Interviewer: The target is the periplasmic subunit of an ABC-type transporter from Syntrophaceticus schinkii, possibly only one domain of it. Target sequence: MIIKIASTSIPSGYEESEEAMKKKRSEIMSRPTWGKIDAVKSGKVYMLSSDIYTSPRAVVGIAYMAKWLHPELFQDVDPEAINKEFLEKFHGLELKGVWAYP
The binder is a nanobody, numbered straight along its chain. Starting sequence: QVQLVESGGGVVQPGRSLRLSCAASGSTDDIFLEGWYRQAPGKQRELVASIFVRLGYTNYADSVKGRFTISRDNSKNTMYLQMNSLKPEDTAVYYCYAYLVYLDSEGYLVFPLYWGQGTQVTVSS

The two are predicted to dock like this:
């Protein structure tokens, strides 16, 4: 499994669309030397916003990582729903933007 | 670099309880997810339970829900598996595991996986 943190060169978060994450993931998936990597062959390549990887929102990023690592154990965990609750209750915002891809 | 040491395995009769411990040492601040696997003779390893170290969220395989409880004492870096109402089907070698997480210099997350040596649990009538 490959997880790339979207930081300064890969815009993400509340005001962003998924375009930058999608573009970076496509670039990773098409690298000539990476085509033999099991994660690339199986499509287990994910993008994660730095905004939910570091405190105070790290709980959302942790939920995404656990779901990706152990989907069978964490079937009842919905990282998008956790993020939605966080945005609504602590910031007064509706769920918007890109936080993980796909 | 983490070392995991299991203890608490043994031989018990059906319906009895055991408590497994997994003590972690080394770079324990980087541990994000811990849990237990088990492997019965001639079978593949199966996930039993997992715990998020910082959040305390727990998840269980269907075969152990309601009988087993995972917990962690973060001050001692020790994880526990309380196994109640043991059945012969629970007979296995139980392994603790830990996923660490860190960010490499190129912005990729790396998830090193560490295993304990295992502890035998035998439930015999």
């Amino acid at each position: 499994m490959i997880i790339k943190i979207a930081s300064t060169s890969i815009p993400s978060g509340y005001e962003e669309s998924e375009e930058a994450m999608k573009k970076k993931r496509s670039e990773i998936m098409s690298r000539p030397t990476w085509g033999k990597i099991d994660a690339v062959k199986s499509g287990k390549v994910y993008m994660l916003s730095s905004d939910i990887y570091t405190s105070p929102r790290a709980v959302v990023g942790i939920a995404y990582m656990a779901k990706w690592l152990h989907p069978e154990l964490f079937q009842d965990v919905d990282p998008e729903a956790i993020n939605k609750e966080f945005l609504e209750k602590f910031h007064g915002l509706e769920l918007k933007g890109v936080w993980a891809y796909p | 670099q983490v070392q995991l040491v299991e203890s608490g395995g043994g031989v018990v009769q059906p319906g009895r309880s055991l408590r497994l411990s997994c003590a972690a040492s080394g770079s324990t601040d980087d541990i994000f997810l811990e849990g237990w696997y088990r492997q019965a003779p001639g079978k593949q390893r199966e996930l039993v339970a997992s715990i998020f170290v910082r959040l305390g969220y727990t998840n269980y395989a269907d075969s152990v829900k309601g009988r087993f409880t995972i917990s962690r004492d973060n001050s001692k870096n020790t994880m526990y598996l309380q196994m109640n109402s043991l059945k012969p089907e629970d007979t296995a070698v139980y392994y603790c595991y830990a996923y660490l997480v860190y960010l490499d210099s190129e912005g990729y997350l790396v998830f090193p996986l560490y295993w304990g040596q295992g502890t035998q649990v035998t439930v015999s009538s």
How does this starting design sit on the target?

Designer: In the model, mostly through its third loop, CDR3. Gly107 and Leu109 there pair backbone to backbone with the target's Ile5 and Ile3, extending a strand. Tyr108 reaches the target's Ile2, Lys4, Trp34 and Arg31. CDR1 and CDR2 cover a greasy helical surface around the target's Ile62, Ala66, Leu69, Leu73 and Phe74. All of this, structures and outcomes alike, is computed; no assay stands behind it.

Interviewer: Round one is G107L/L109W, in CDR3. Gly107 pairs with the target's Ile5; Leu109 pairs with Ile3 and also touches Ile5, Tyr53 and Met65. Is the double mutation likely to hurt the interaction?

Designer: Yes, the prediction is that it hurts. The model settles on no reliable pose, so there are no new contacts to read. Two bulkier side chains may crowd the strand pairing, but the round can't say which one matters. The starting design stays the best design so far.

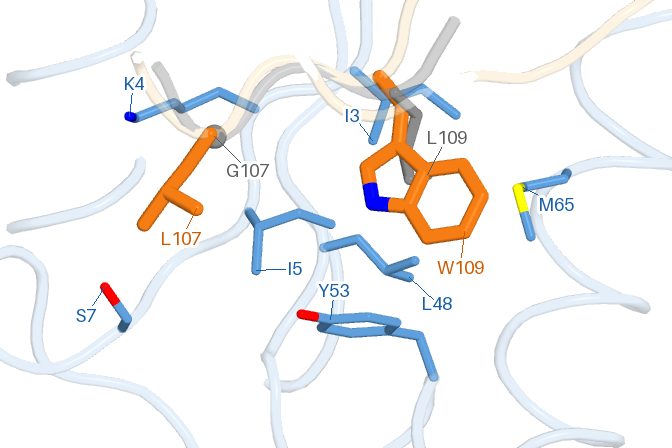
G107L/L109W near the target's Ile3, Ile5, Tyr53 and Met65, with old side chains in gray, new ones in orange and target residues in blue. Each close-up shows one of several predicted models, with close polar atoms joined by dashes; the text counts only contacts that most of the models share.

Interviewer: Next, Y108N. Tyr108 lies against the target's Ile2, Lys4 and Trp34 and hydrogen-bonds to Arg31. Does asparagine give better affinity than the best design so far?

Designer: No, poorer affinity is predicted, and again without a dependable pose. Asparagine is polar but small and has no ring, so it probably can't fill the space tyrosine does. The mutation is dropped.

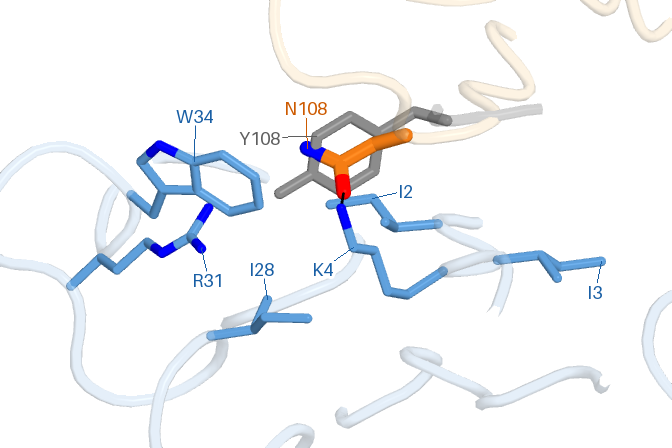
Y108N beside the target's Ile2, Lys4, Arg31 and Trp34.

Interviewer: Then keep a ring there: Y108W, at the same spot with the same contacts to lose. Is this a worse binder than the best design so far?

Designer: Yes, it is expected to bind worse, and the new contacts can't be trusted. Tryptophan is aromatic but larger, and it lacks tyrosine's hydroxyl. An aromatic ring alone doesn't seem to be enough. The start still leads.

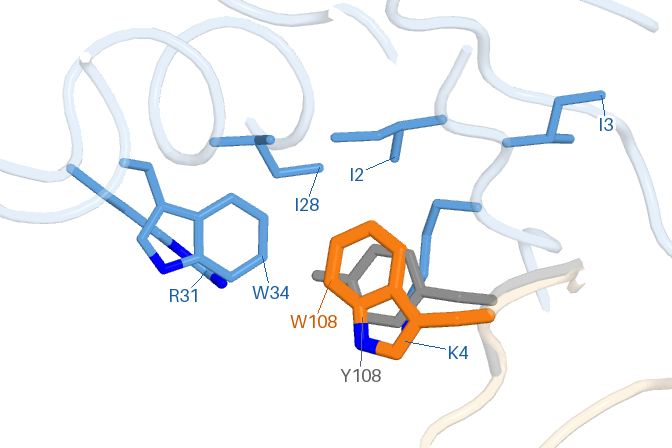
Y108W beside the target's Ile2, Lys4, Arg31 and Trp34.

Interviewer: True or false: L55E/Y108G would outperform the best design so far. Leu55, in CDR2, rests on the target's Val59 and Ile62; Tyr108 has the contacts we've described.

Designer: False; it is predicted to underperform, with no pose worth reading. Glutamate would put a charge against greasy residues, and glycine would remove the whole tyrosine side chain. Either could be responsible, and the pair doesn't separate them. It isn't carried forward.

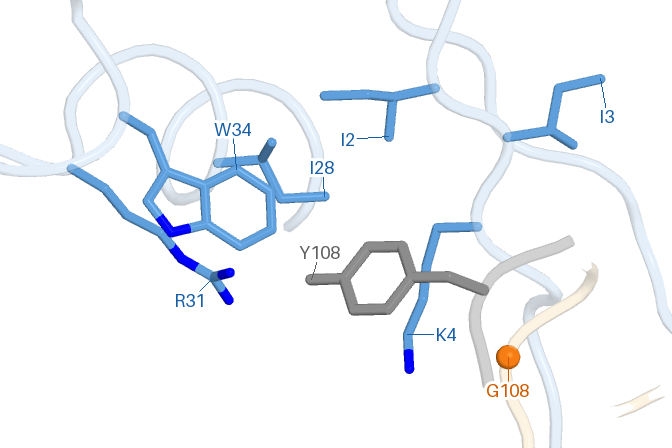
Y108G, laid onto the earlier design's pose, near the target's Ile2, Lys4, Arg31 and Trp34.

Interviewer: N59D, in CDR2. Asn59 hydrogen-bonds to the backbone of the target's Leu73 and touches Leu73 and Phe74. Does the variant gain or lose affinity?

Designer: Neither; predicted affinity is about conserved. Asp59 still touches Leu73 but loses the hydrogen bond and Phe74, while the binder's Tyr57 picks up the target's Val77. That new contact may offset the loss. The best design so far is unchanged.

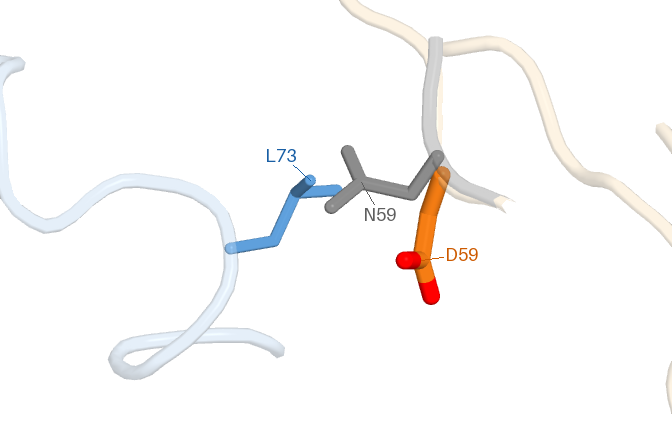
N59D at the target's Leu73, with the old binder laid onto the new pose.

Interviewer: L55I, back at the CDR2 leucine on the target's Val59 and Ile62. Is it likely to hurt the interaction?

Designer: No, the interaction is predicted to stay about the same. Ile55 keeps Ile62 and gives up Val59. The two side chains are equally greasy and similar in size, which probably explains the tie. Leucine stays.

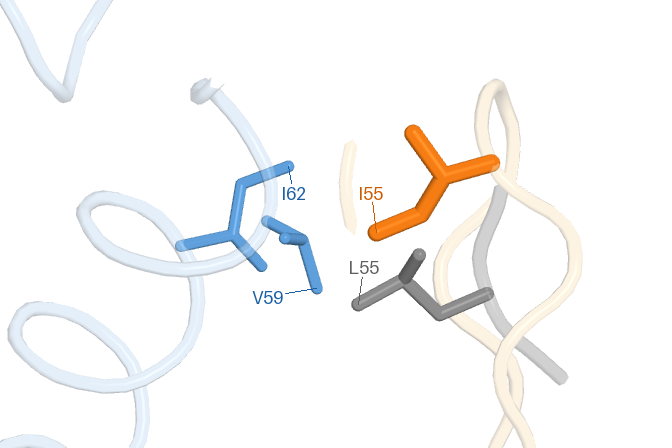
L55I against the target's Val59 and Ile62.

Interviewer: F52L, also in CDR2. Phe52 sits among the target's Ile62, Ala66 and Phe74. Does leucine there give better affinity than the best design so far?

Designer: Yes, far better affinity is predicted, and F52L becomes the best design so far. Leu52 touches the same three residues. Around it, the binder's Phe32 gains the target's Ala66, Arg54 gains Ile62 and Tyr57 gains Phe74, while Phe111 loses Leu69. A smaller greasy side chain may let its neighbors settle closer, though the contacts don't fully account for so large a gain.

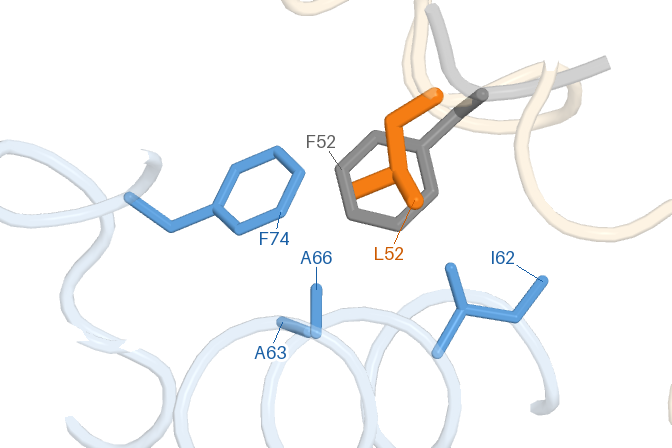
F52L among the target's Ile62, Ala66 and Phe74.

Interviewer: On top of that, Y99Q in CDR3. Tyr99 now makes only slight contact with the target's His70. Is the binder worse after this mutation?

Designer: No, it is predicted to bind better, and Y99Q is carried forward too. Gln99 hydrogen-bonds to His70, a plausible gain from placing a polar side chain beside a polar one. Nearby, the binder's Leu33 shifts from the target's Phe74 to His70, Phe111 regains Leu69, and Leu103 lets go of Tyr53.

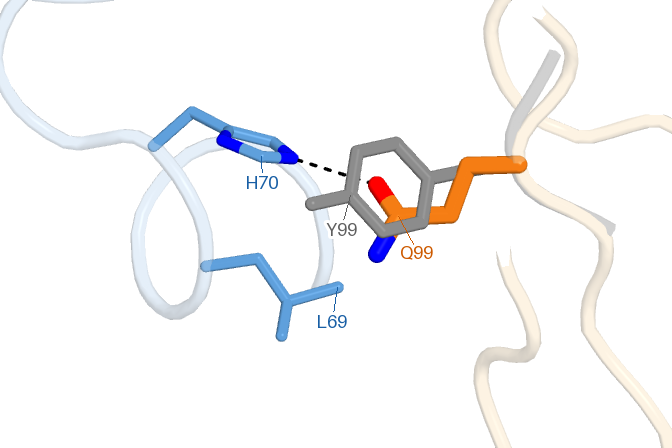
Y99Q near the target's Leu69 and His70.

Interviewer: True or false: N59S would outperform this new best. Asn59 still bonds to the backbone of the target's Leu73 and rests on that residue.

Designer: False; the two are predicted to tie. Ser59 keeps both the hydrogen bond and the contact, and the binder's Leu33 adds the target's Phe74. Serine is small and polar like asparagine, so it likely does the same job. Asparagine stays.

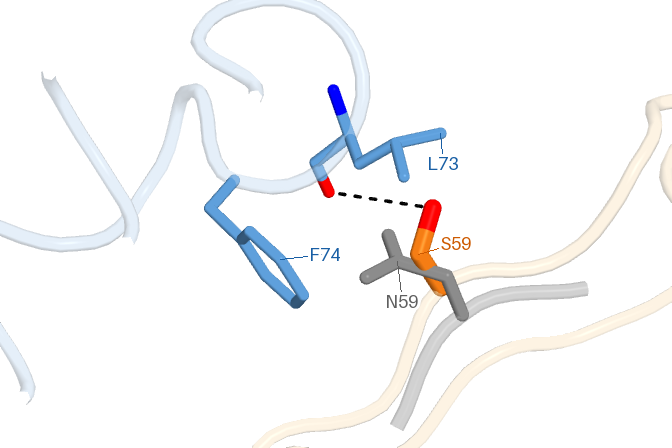
N59S near the target's Leu73 and Phe74.

Interviewer: L33Q, in CDR1, where Leu33 leans on the target's His70. Gain or loss?

Designer: Neither, by the prediction. Gln33 only grazes His70 and Phe74. The binder's Leu103 regains the target's Tyr53, while Tyr57 loses Phe74. Leu33 probably contributes little at this edge. No change to the best design so far.

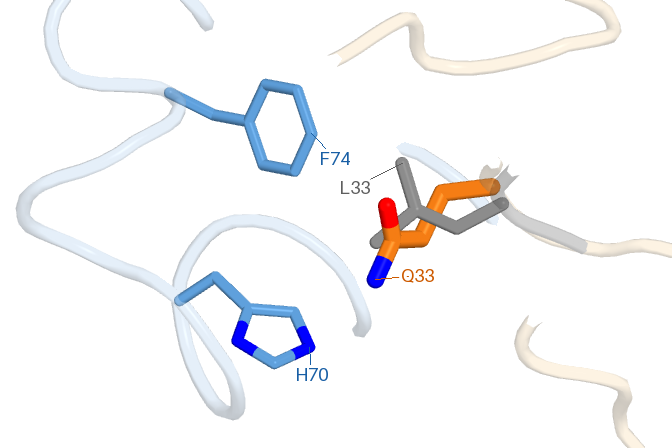
L33Q by the target's His70 and Phe74.

Interviewer: Y57T, in CDR2. Tyr57 covers the target's Phe74, Asp76 and Val77. Is losing that ring likely to hurt?

Designer: No, the interaction is predicted to hold about level. Thr57 keeps only Phe74, as a smaller side chain would, and the binder's Leu33 also reaches Phe74. The outer contacts with Asp76 and Val77 seem to count for little. Tyrosine stays.

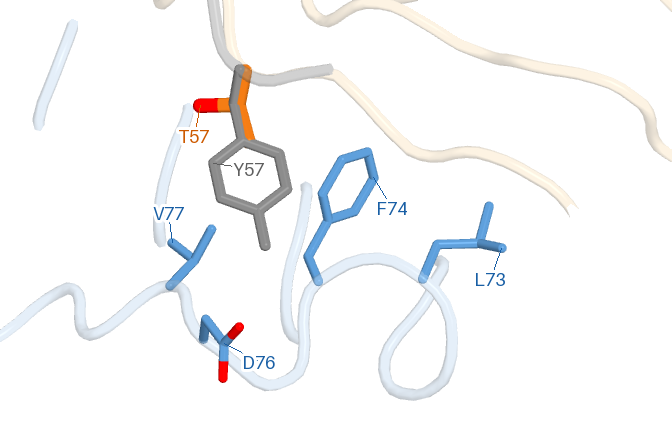
Y57T near the target's Phe74, Asp76 and Val77.

Interviewer: F32D/G107D, joining CDR1 and CDR3. Phe32 lies on the target's Ile62, Met65, Ala66 and Leu69; Gly107 pairs with Ile5. Better affinity than the best design so far?

Designer: No, about equal affinity is predicted. Asp32 keeps only a trace of contact with Ile62. Asp107 preserves the backbone pairing and adds a hydrogen bond to the target's Ser7. Elsewhere, Leu103 regains Tyr53 and Phe111 trades Met65 for Met1. Gains may be masking a loss at 32, but the pair can't show that. Neither mutation is kept.

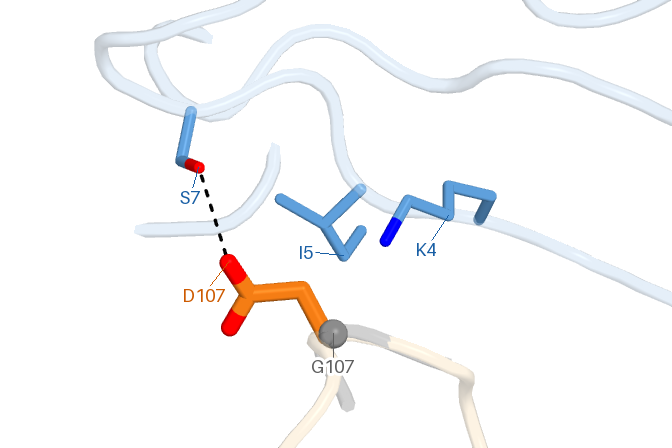
G107D, from the F32D/G107D variant, near the target's Lys4, Ile5 and Ser7.

Interviewer: L103I, in CDR3, where Leu103 touches the target's Ile5. Is the binder worse for it?

Designer: No, it is predicted to bind about the same. Ile103 makes the same contact, as expected from such a similar side chain. Leucine remains.

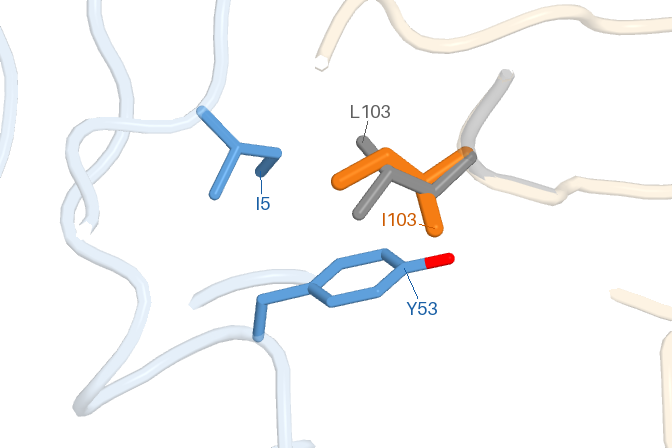
L103I near the target's Ile5 and Tyr53.

Interviewer: True or false: L103S/V110H would outperform the best design so far. Leu103 is on the target's Ile5, and Val110, also in CDR3, has no steady contact.

Designer: True, it is predicted to outperform it, and both mutations are carried forward. Ser103 leaves Ile5 for Tyr53, touching it and hydrogen-bonding to it through the binder's own backbone. His110 still has no steady contact. Phe111 gains the target's Met1, though it and Leu109 both lose Met65. The smaller serine may let the loop approach Tyr53, but the two mutations were never separated.

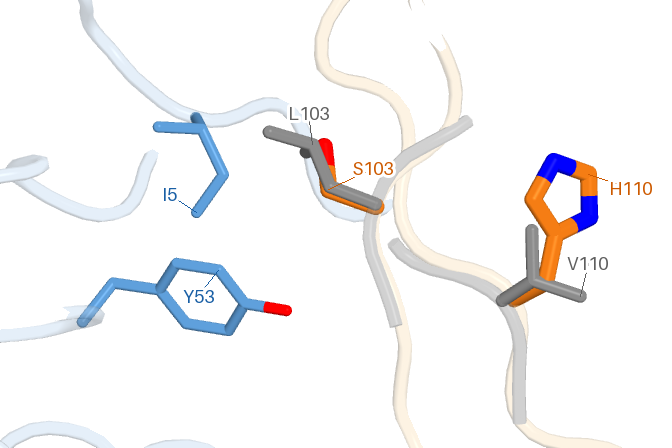
L103S/V110H near the target's Ile5 and Tyr53.

Interviewer: F32D/G107D again, now on this newer design, with the same old contacts at both positions. Gain or loss?

Designer: It loses affinity, by the prediction. Asp32 has only faint contact with Ile62 and Met65. Asp107 keeps its pairing with Ile5 and bonds to Ser7, but the binder's Asn59 loses its hydrogen bond to Leu73. A charge on a greasy patch is a likely cause, though this pair alone doesn't prove it. The best design so far stands.

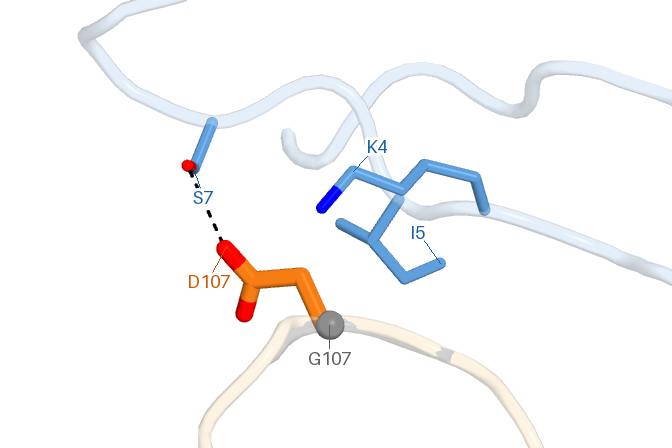
G107D, from F32D/G107D on the newer design, near the target's Lys4, Ile5 and Ser7.

Interviewer: Then G107D by itself, with Phe32 left in place. Is it likely to hurt the interaction?

Designer: No, it is predicted to stay about the same. Asp107 again keeps the backbone pairing, touches Ile5 and bonds to Ser7. The extra bond brings no visible benefit, perhaps because Ser7 lies at the edge. This tie does suggest that the previous loss depended on F32D. Glycine stays.

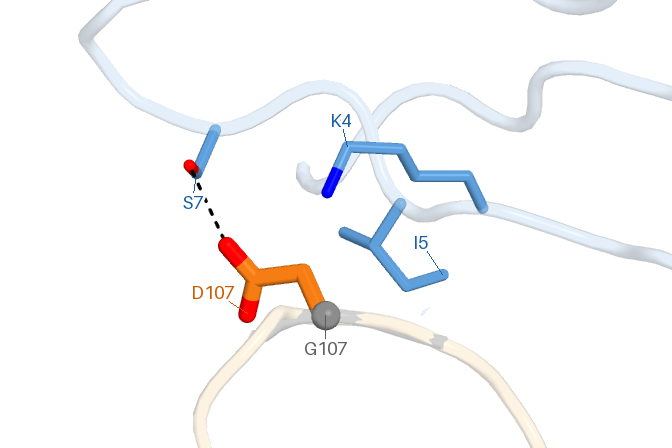
G107D alone near the target's Lys4, Ile5 and Ser7.

Interviewer: So which design is the best overall?

Designer: The one carrying F52L, Y99Q and L103S/V110H, predicted to be far better than the start. Its sequence: QVQLVESGGGVVQPGRSLRLSCAASGSTDDIFLEGWYRQAPGKQRELVASILVRLGYTNYADSVKGRFTISRDNSKNTMYLQMNSLKPEDTAVYYCYAQLVYSDSEGYLHFPLYWGQGTQVTVSS

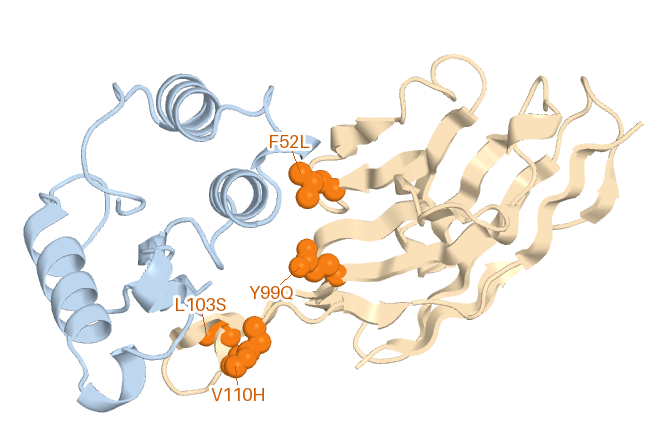
The whole final complex, with the target in pale blue, the binder in pale orange and the side chains changed from the start as orange spheres.

Interviewer: What does this target want from a binder?

Designer: The predictions favor a CDR3 that pairs with the target's edge strand at Ile3 and Ile5, with tyrosine at 108. Asparagine and tryptophan both did worse there, so size and hydroxyl both seem to matter. On the helical surface they favor greasy side chains: leucine at 52, leucine or isoleucine at 55, and phenylalanine rather than a charge at 32, though aspartate at 32 was only tried alongside G107D.

Near His70, they favor a polar glutamine at 99. Near Tyr53, serine at 103 looks good, with the caveat that it arrived together with His110. Positions 33, 57 and 59 tolerate the changes tried, so they are poor places to look for large gains. What to avoid is replacing Tyr108, and probably putting charge on the greasy patch. Bulk at 107 and 109 together also looks risky, though which of the two does the harm is unresolved.